# Shaping a minibinder against CcmH

The target is cytochrome c-type biogenesis protein CcmH from Enterobacterales, possibly a single domain of it: MTRSADAQDNQLGGLLLREMLKDDHTNIRVLSLLAFNAFERQNYREAIGAWEIMLKVLPANDQRRAVIERSIDQARAQTEPGTTESADKQ

The starting design is a 63-residue minibinder: SPGLISIKEFLSRLEAMTKLEDAERFVRENREVVKSMNAAEQAYKLFILSDVKERDAARKAAN

Predicted complex (target, then binder):
Amino acid sequence: MTRSADAQDNQLGGLLLREMLKDDHTNIRVLSLLAFNAFERQNYREAIGAWEIMLKVLPANDQRRAVIERSIDQARAQTEPGTTESADKQ
Amino acid sequence: SPGLISIKEFLSRLEAMTKLEDAERFVRENREVVKSMNAAEQAYKLFILSDVKERDAARKAAN
Repeated sequence: MTRSADAQDNQLGGLLLREMLKDDHTNIRVLSLLAFNAFERQNYREAIGAWEIMLKVLPANDQRRAVIERSIDQARAQTEPGTTESADKQ
Repeated sequence: SPGLISIKEFLSRLEAMTKLEDAERFVRENREVVKSMNAAEQAYKLFILSDVKERDAARKAAN
């Protein structure tokens, strides 16, 4: 099956992100940068993955969580054909 | 149109700031650019500002 590259990326990405999150808020800032850069390159799956890990480590009352959730929604909309952007393209 | 910088330029300049007051002023001076941002851009702006705030506080504590 041709899914070996995805499995390797998922395994490596998970190990890398876990190692990055061993250190404090500096790693949250780096993760935010990585998510944004992935989003700008249209690597929406990578962006969503990074934002989801940020949500797992940020406190439940962090006011920044809402914009991360909207960013995830925005990236998911970019990967779904024809649902959220059809009005703009018409 | 004169005076509006791109979102990319706005974020790049904000990233380079070392004093929170300057960063907050820059955000206020570019309110129309900020209003045009999508959610991903807004998220990144907030984490830049958090980073500037921490660096500024660390600089002040070192004195």

The site is largely helical. It offers an aromatic patch (Phe36, Phe39, Trp51), aliphatic surfaces (Ile28, Leu33, Met54, Val67, Ile68), polar groups (Ser32, Ser71, Gln74) and positive charges (Arg29, Arg64, Arg70). The binder meets it mainly through its fourth helix, from Ala39 to Asp51.

All structures and binding effects here are computed and would need testing by experiment. Each step makes one or more replacements in the running best, initially the starting design, and compares the variant with it.

## Step 1: position 51

If aspartate 51 is changed to glycine, binding is predicted to be far poorer. The binder's Asp51 rests against the target's Arg29 and forms a salt bridge with it, whereas the glycine variant cannot be placed reliably. Losing the charge pair probably matters, and glycine may also loosen the helix. The starting design stays.

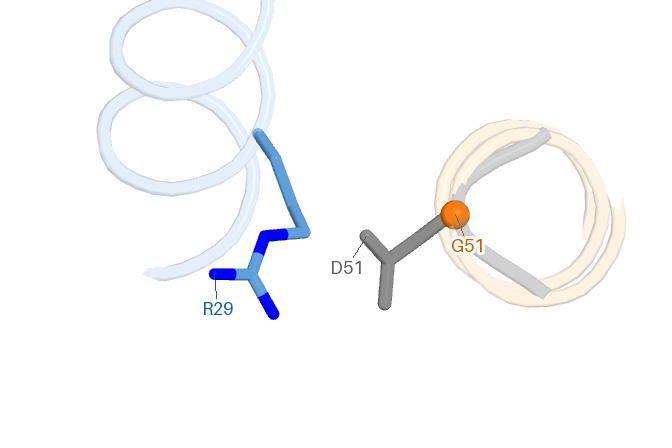
Aspartate 51 to glycine, overlaid on the earlier pose, with the old side chain gray, the new residue orange and the target's Arg29 blue. Throughout, dashed lines are the polar contacts of just the one model drawn; a bond that most other predictions lack is treated as absent in the text.

## Step 2: position 42

Predicted affinity following the replacement glutamine 42 to glutamate turns out higher. The binder's Gln42 only grazes the target's Val67, while Glu42 forms a salt bridge with target Arg70. Glutamate is about the size of glutamine, so the gain likely comes from its negative charge. This variant becomes the running best.

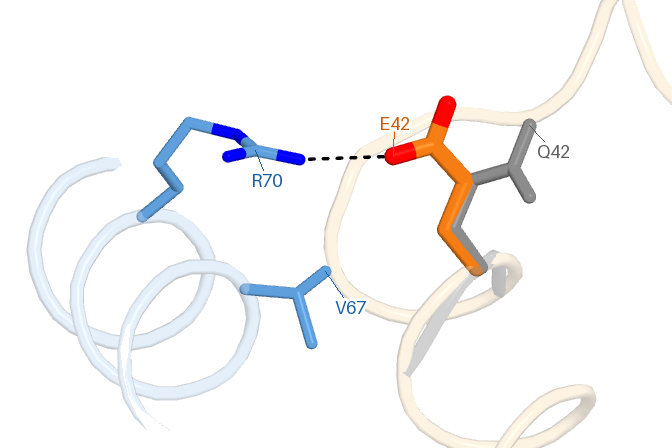
Glutamine 42 to glutamate beside target Val67 and Arg70, with the old binder overlaid on the new pose.

## Step 3: position 43

Once alanine 43 to asparagine is introduced, the modelled interaction weakens. The binder's Ala43 sits against target Val67, which asparagine only skims. The binder shifts, and although its Asp51 gains a salt bridge with target Arg64, its Ala39 loses contact with target Arg70 and a backbone hydrogen bond to Ser71. A larger, polar residue seems to fit badly here, and Ala43 stays.

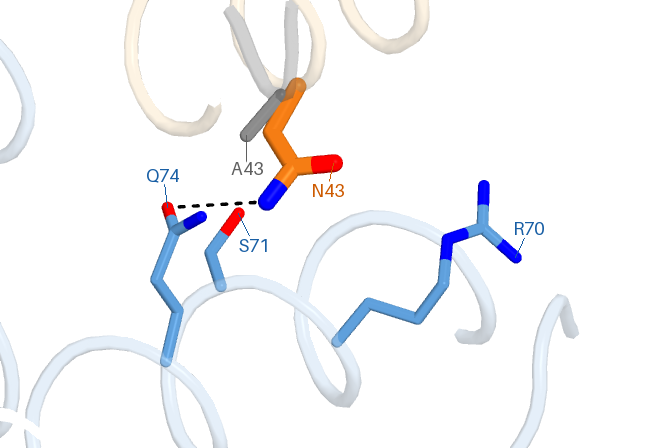
Alanine 43 to asparagine near target Arg70, Ser71 and Gln74, with the old binder overlaid on the new pose.

## Step 4: positions 40 and 41

If the replacements alanine 40 to proline and glutamate 41 to glutamine are made together, binding is expected to be better. Like alanine, the binder's Pro40 lies against target Phe39 and Trp51, but it touches Ser71 in place of hydrogen bonding to it. Position 41 keeps its contact with target Phe36.

Proline often suits a helix's first turn, and glutamine removes a negative charge that lies near target Glu40 in the starting design. Either could help, and both are carried forward.

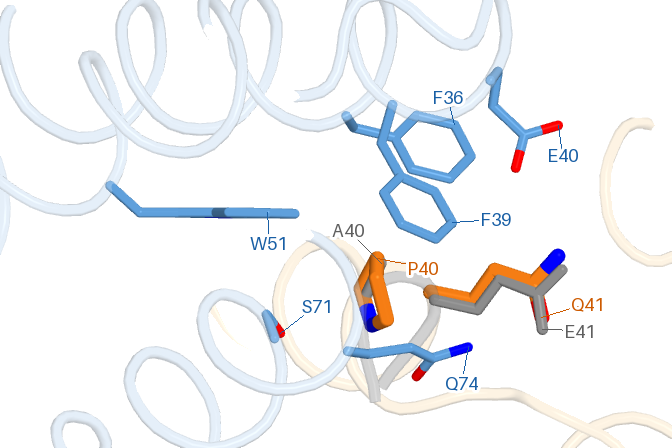
Alanine 40 to proline and glutamate 41 to glutamine, with target Phe36, Phe39, Glu40, Trp51 and Ser71.

## Step 5: position 44

Computed affinity following tyrosine 44 to glycine comes out lower. The binder's Tyr44 covers target Ser32, Leu33 and Phe36, while glycine makes no lasting contact. New contacts elsewhere, including binder Leu46 with target Val67, apparently cannot make up for the missing ring. Tyr44 is retained.

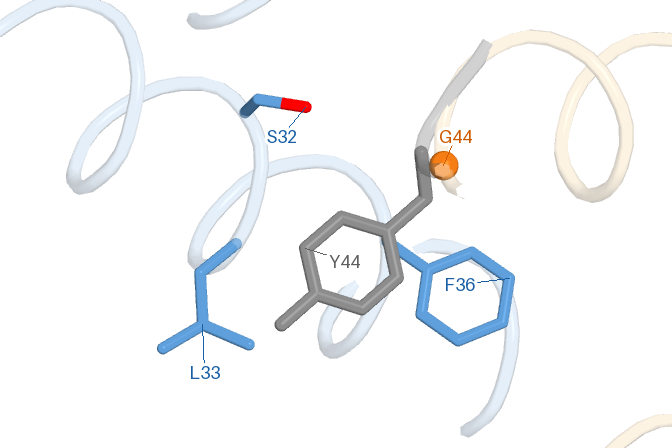
Tyrosine 44 to glycine, facing target Ser32, Leu33 and Phe36.

## Step 6: position 41

Once glutamine 41 to methionine is introduced, the predicted interaction weakens. Both side chains lean on target Phe36, and elsewhere the binder's Glu42 loses touch with target Val67. These contacts do not clearly explain the result, but a more hydrophobic neighbour for an aromatic ring is no automatic gain. Gln41 stays.

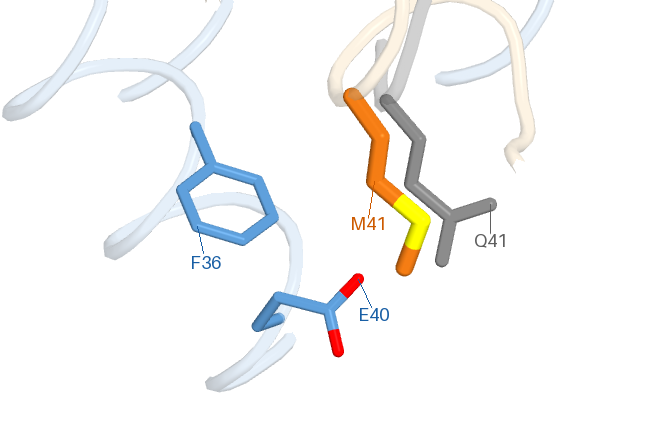
Glutamine 41 to methionine beside target Phe36 and Glu40.

## Step 7: position 47

If phenylalanine 47 is changed to glutamate, binding is expected to be poorer. The binder's Phe47 nestles among target Ile28, Ser32, Met54, Leu58, Arg64 and Ile68. Glutamate forms a salt bridge with Arg64 but no longer reaches Met54, Leu58 or Ile68. The charge pair probably cannot repay the lost hydrophobic packing and the cost of drawing a carboxylate out of water. Phe47 remains.

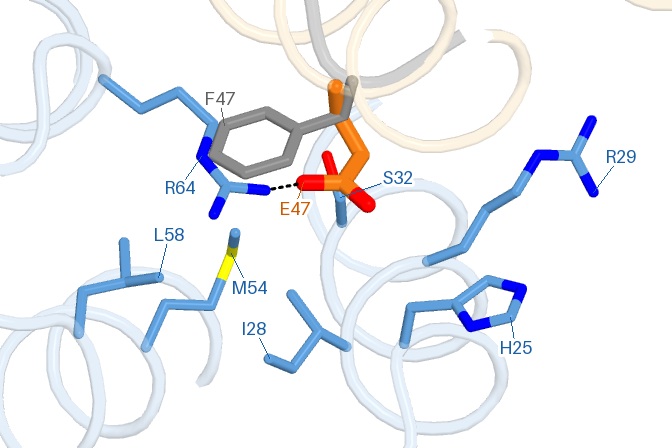
Phenylalanine 47 to glutamate among target Ile28, Arg29, Ser32, Met54, Leu58 and Arg64.

## Step 8: position 15

Predicted affinity following glutamate 15 to lysine is essentially unchanged. In the running best, Glu15 on the binder's first helix forms a salt bridge with target Arg29, while lysine merely brushes target Leu33. That bridge appears dispensable, perhaps because binder Asp51 also pairs with the same arginine. The replacement is not kept.

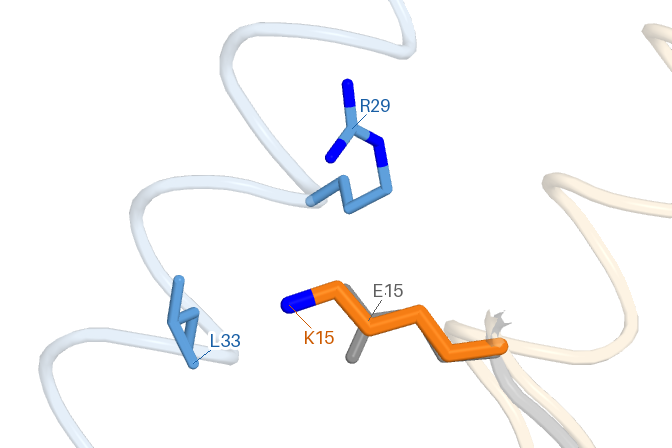
Glutamate 15 to lysine near target Arg29 and Leu33.

## Step 9: position 39

Once alanine 39 to methionine is introduced, the computed interaction weakens sharply. The binder's Ala39 fits against target Arg70 and Ser71, with its backbone hydrogen bonded to Ser71 and Gln74. With methionine, no dependable arrangement of the complex emerges. Such a close backbone approach may leave no room for a long side chain, and Ala39 stays.

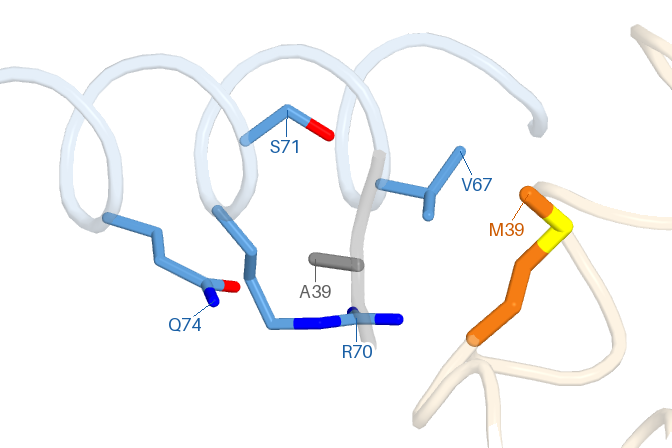
Alanine 39 to methionine, overlaid on the earlier pose, with target Val67, Arg70, Ser71 and Gln74.

## Step 10: position 43

If alanine 43 is changed to tryptophan, binding is predicted to be much poorer. Alanine tucks against target Val67, whereas the tryptophan variant finds no convincing position on the target. Since polar asparagine and bulky aromatic tryptophan both do worse here, limited space is the likeliest shared cause. The running best stands.

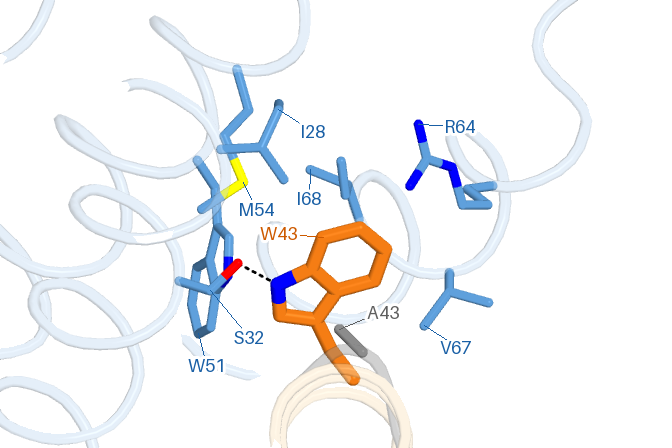
Alanine 43 to tryptophan, with target Trp51, Met54, Arg64, Val67 and Ile68.

## Step 11: positions 15 and 51

Modelled affinity following glutamate 15 to alanine and aspartate 51 to leucine turns out far lower. Neither position now forms a salt bridge with target Arg29, although Ala15 makes a backbone hydrogen bond to it and Leu51 still touches it. The binder shifts, and its Ala39 comes away from target Arg70 and Ser71.

Steps 1 and 8 suggest that Asp51 is the greater loss, but removing both acids may be what matters. Neither replacement is kept.

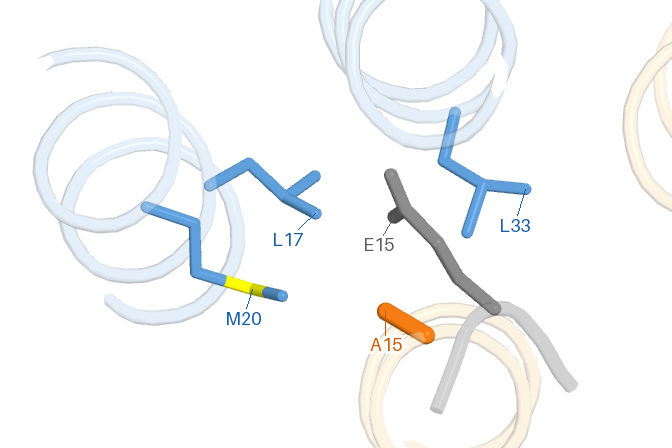
Glutamate 15 to alanine near target Leu17, Met20 and Leu33, with the old binder overlaid on the new pose.

## Step 12: positions 44 and 47

Once tyrosine 44 to leucine and phenylalanine 47 to tryptophan are introduced, the predicted interaction weakens greatly. The binder's Leu44 keeps target Phe36 but gives up Ser32 and Leu33. Its Trp47 retains phenylalanine's partners except target Ile68, perhaps because the larger ring cannot settle as deeply. Binder Leu11 also parts from target Phe36. The cost cannot be assigned to either replacement alone, and both are dropped.

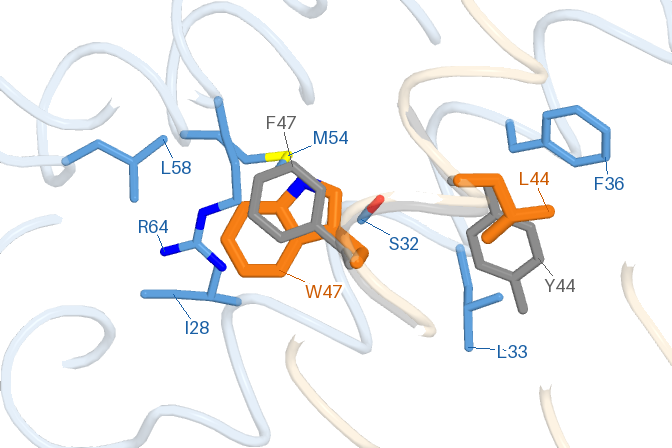
Tyrosine 44 to leucine and phenylalanine 47 to tryptophan, with target Ile28, Ser32, Leu33, Phe36 and Met54.

## Step 13: position 46

If leucine 46 is changed to valine, binding is expected to be better. Both residues rest against target Arg64, so the contacts leave the gain unexplained. The shorter side chain might simply fit more comfortably beside the arginine. Val46 joins the running best.

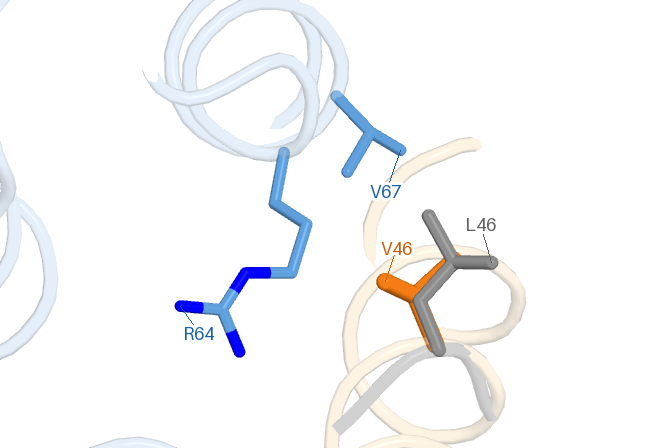
Leucine 46 to valine beside target Arg64 and Val67.

## Step 14: position 44

Computed affinity following tyrosine 44 to histidine is about the same. Histidine keeps target Leu33 and Phe36 while losing Ser32, and binder Leu11 loses its contact with target Phe36. Set beside the glycine result, this suggests that a flat ring supplies most of what the position needs. The running best keeps Tyr44.

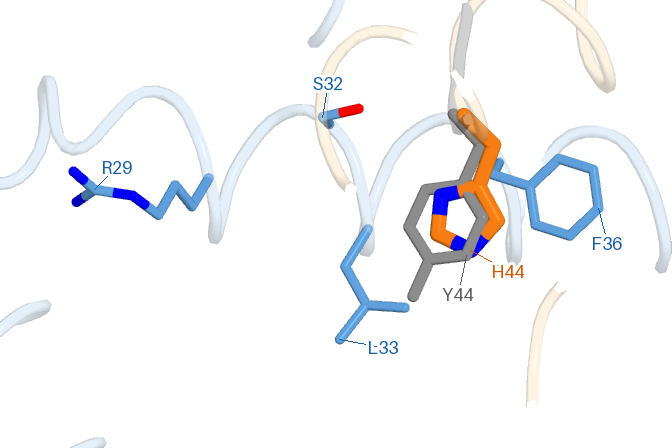
Tyrosine 44 to histidine, with target Arg29, Ser32, Leu33 and Phe36.

## Step 15: position 40

Once proline 40 to arginine is introduced, the modelled interaction becomes far weaker. The binder's Pro40 fits among target Phe39, Trp51, Ser71 and Gln74, while the arginine variant has no trustworthy placement. A long, charged side chain probably cannot enter a nook that accepts compact alanine and proline. Pro40 stays.

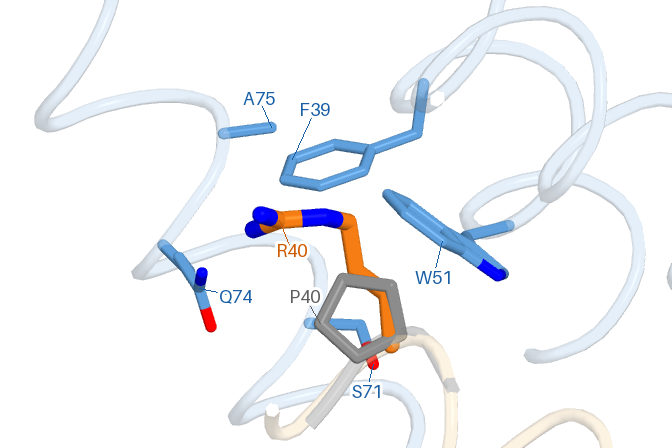
Proline 40 to arginine, overlaid on the earlier pose, with target Phe39, Trp51, Ser71 and Gln74.

## Step 16: position 50

If serine 50 is changed to tryptophan, binding is predicted to be comparable. The binder's Ser50 hydrogen bonds to target Arg64, whereas tryptophan spreads across target His25, Ile28 and Arg64. There seems to be room for bulk here, with added packing perhaps offsetting the lost hydrogen bond. Ser50 is retained.

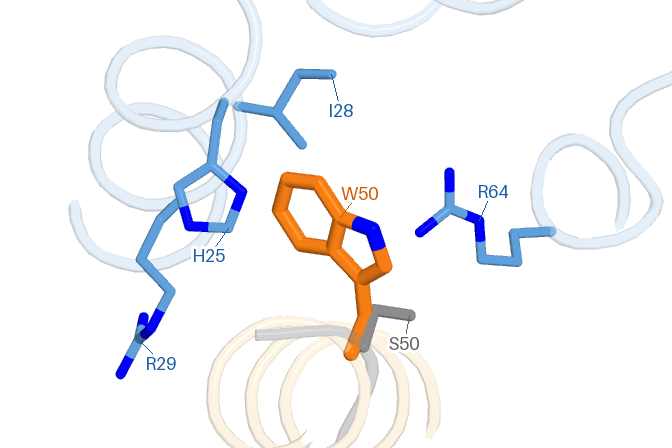
Serine 50 to tryptophan near target His25, Ile28, Arg29 and Arg64.

## Step 17: positions 46 and 47

Predicted affinity following valine 46 to alanine and phenylalanine 47 to tryptophan turns out much lower. The binder's Ala46 scarcely reaches target Arg64, and its Trp47 again misses target Ile68. Binder Pro40 and Glu42 also lose contact with target Gln74 and Val67, respectively. Tryptophan is a suspect because it also appears in step 12, but it is never tested alone. Neither replacement is kept.

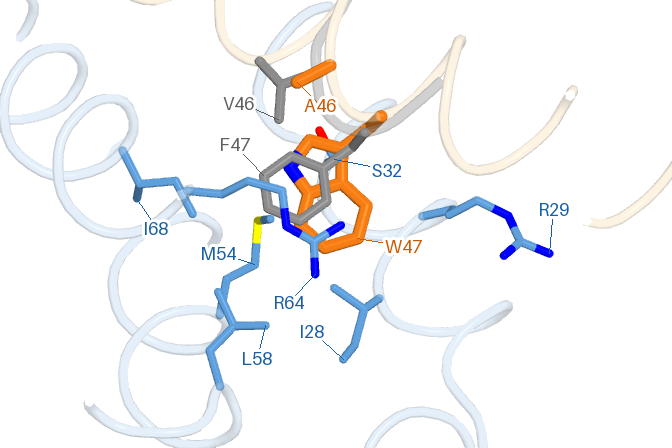
Valine 46 to alanine and phenylalanine 47 to tryptophan, with target Ile28, Met54, Leu58, Arg64 and Ile68.

## The final design

The best design overall comes from step 13: SPGLISIKEFLSRLEAMTKLEDAERFVRENREVVKSMNAPQEAYKVFILSDVKERDAARKAAN

It carries alanine 40 to proline, glutamate 41 to glutamine, glutamine 42 to glutamate and leucine 46 to valine. It is predicted to bind far better than the starting design, and its interface is modelled with confidence.

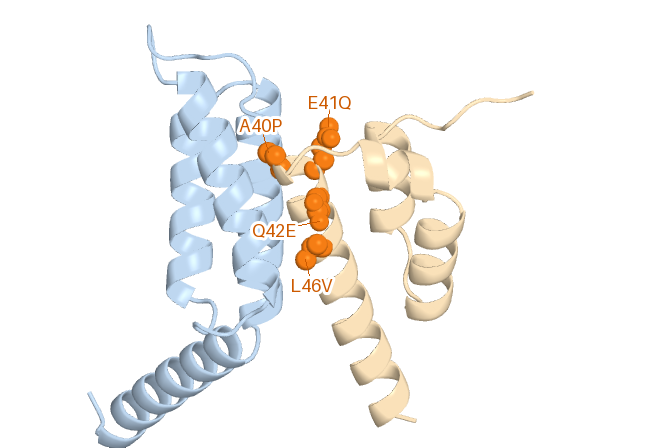
The final complex, with the target pale blue, the binder pale orange and the side chains that differ from the start as orange spheres.

## What this target wants from a binder

The predictions favor a helix with compact residues where it approaches most closely: Ala39 at target Ser71 and Gln74, Pro40 against target Phe39 and Trp51, and Ala43 against target Val67. Rings cover the broader surfaces, with tyrosine or histidine at binder position 44 over target Leu33 and Phe36, and binder Phe47 reaching target Met54, Leu58 and Ile68.

Around this core, they favor acids facing arginines, with binder Glu42 at target Arg70 and binder Asp51 at target Arg29. Elsewhere on the binder, glutamine does better than methionine at 41 and valine better than leucine at 46, while positions 15 and 50 each tolerate a very different residue.

The predictions argue against enlarging binder positions 39 or 43, putting arginine at 40, stripping the ring from 44 or removing the acid at 51. At 47 they disfavor glutamate, even with a new salt bridge, and tryptophan in both combinations tried.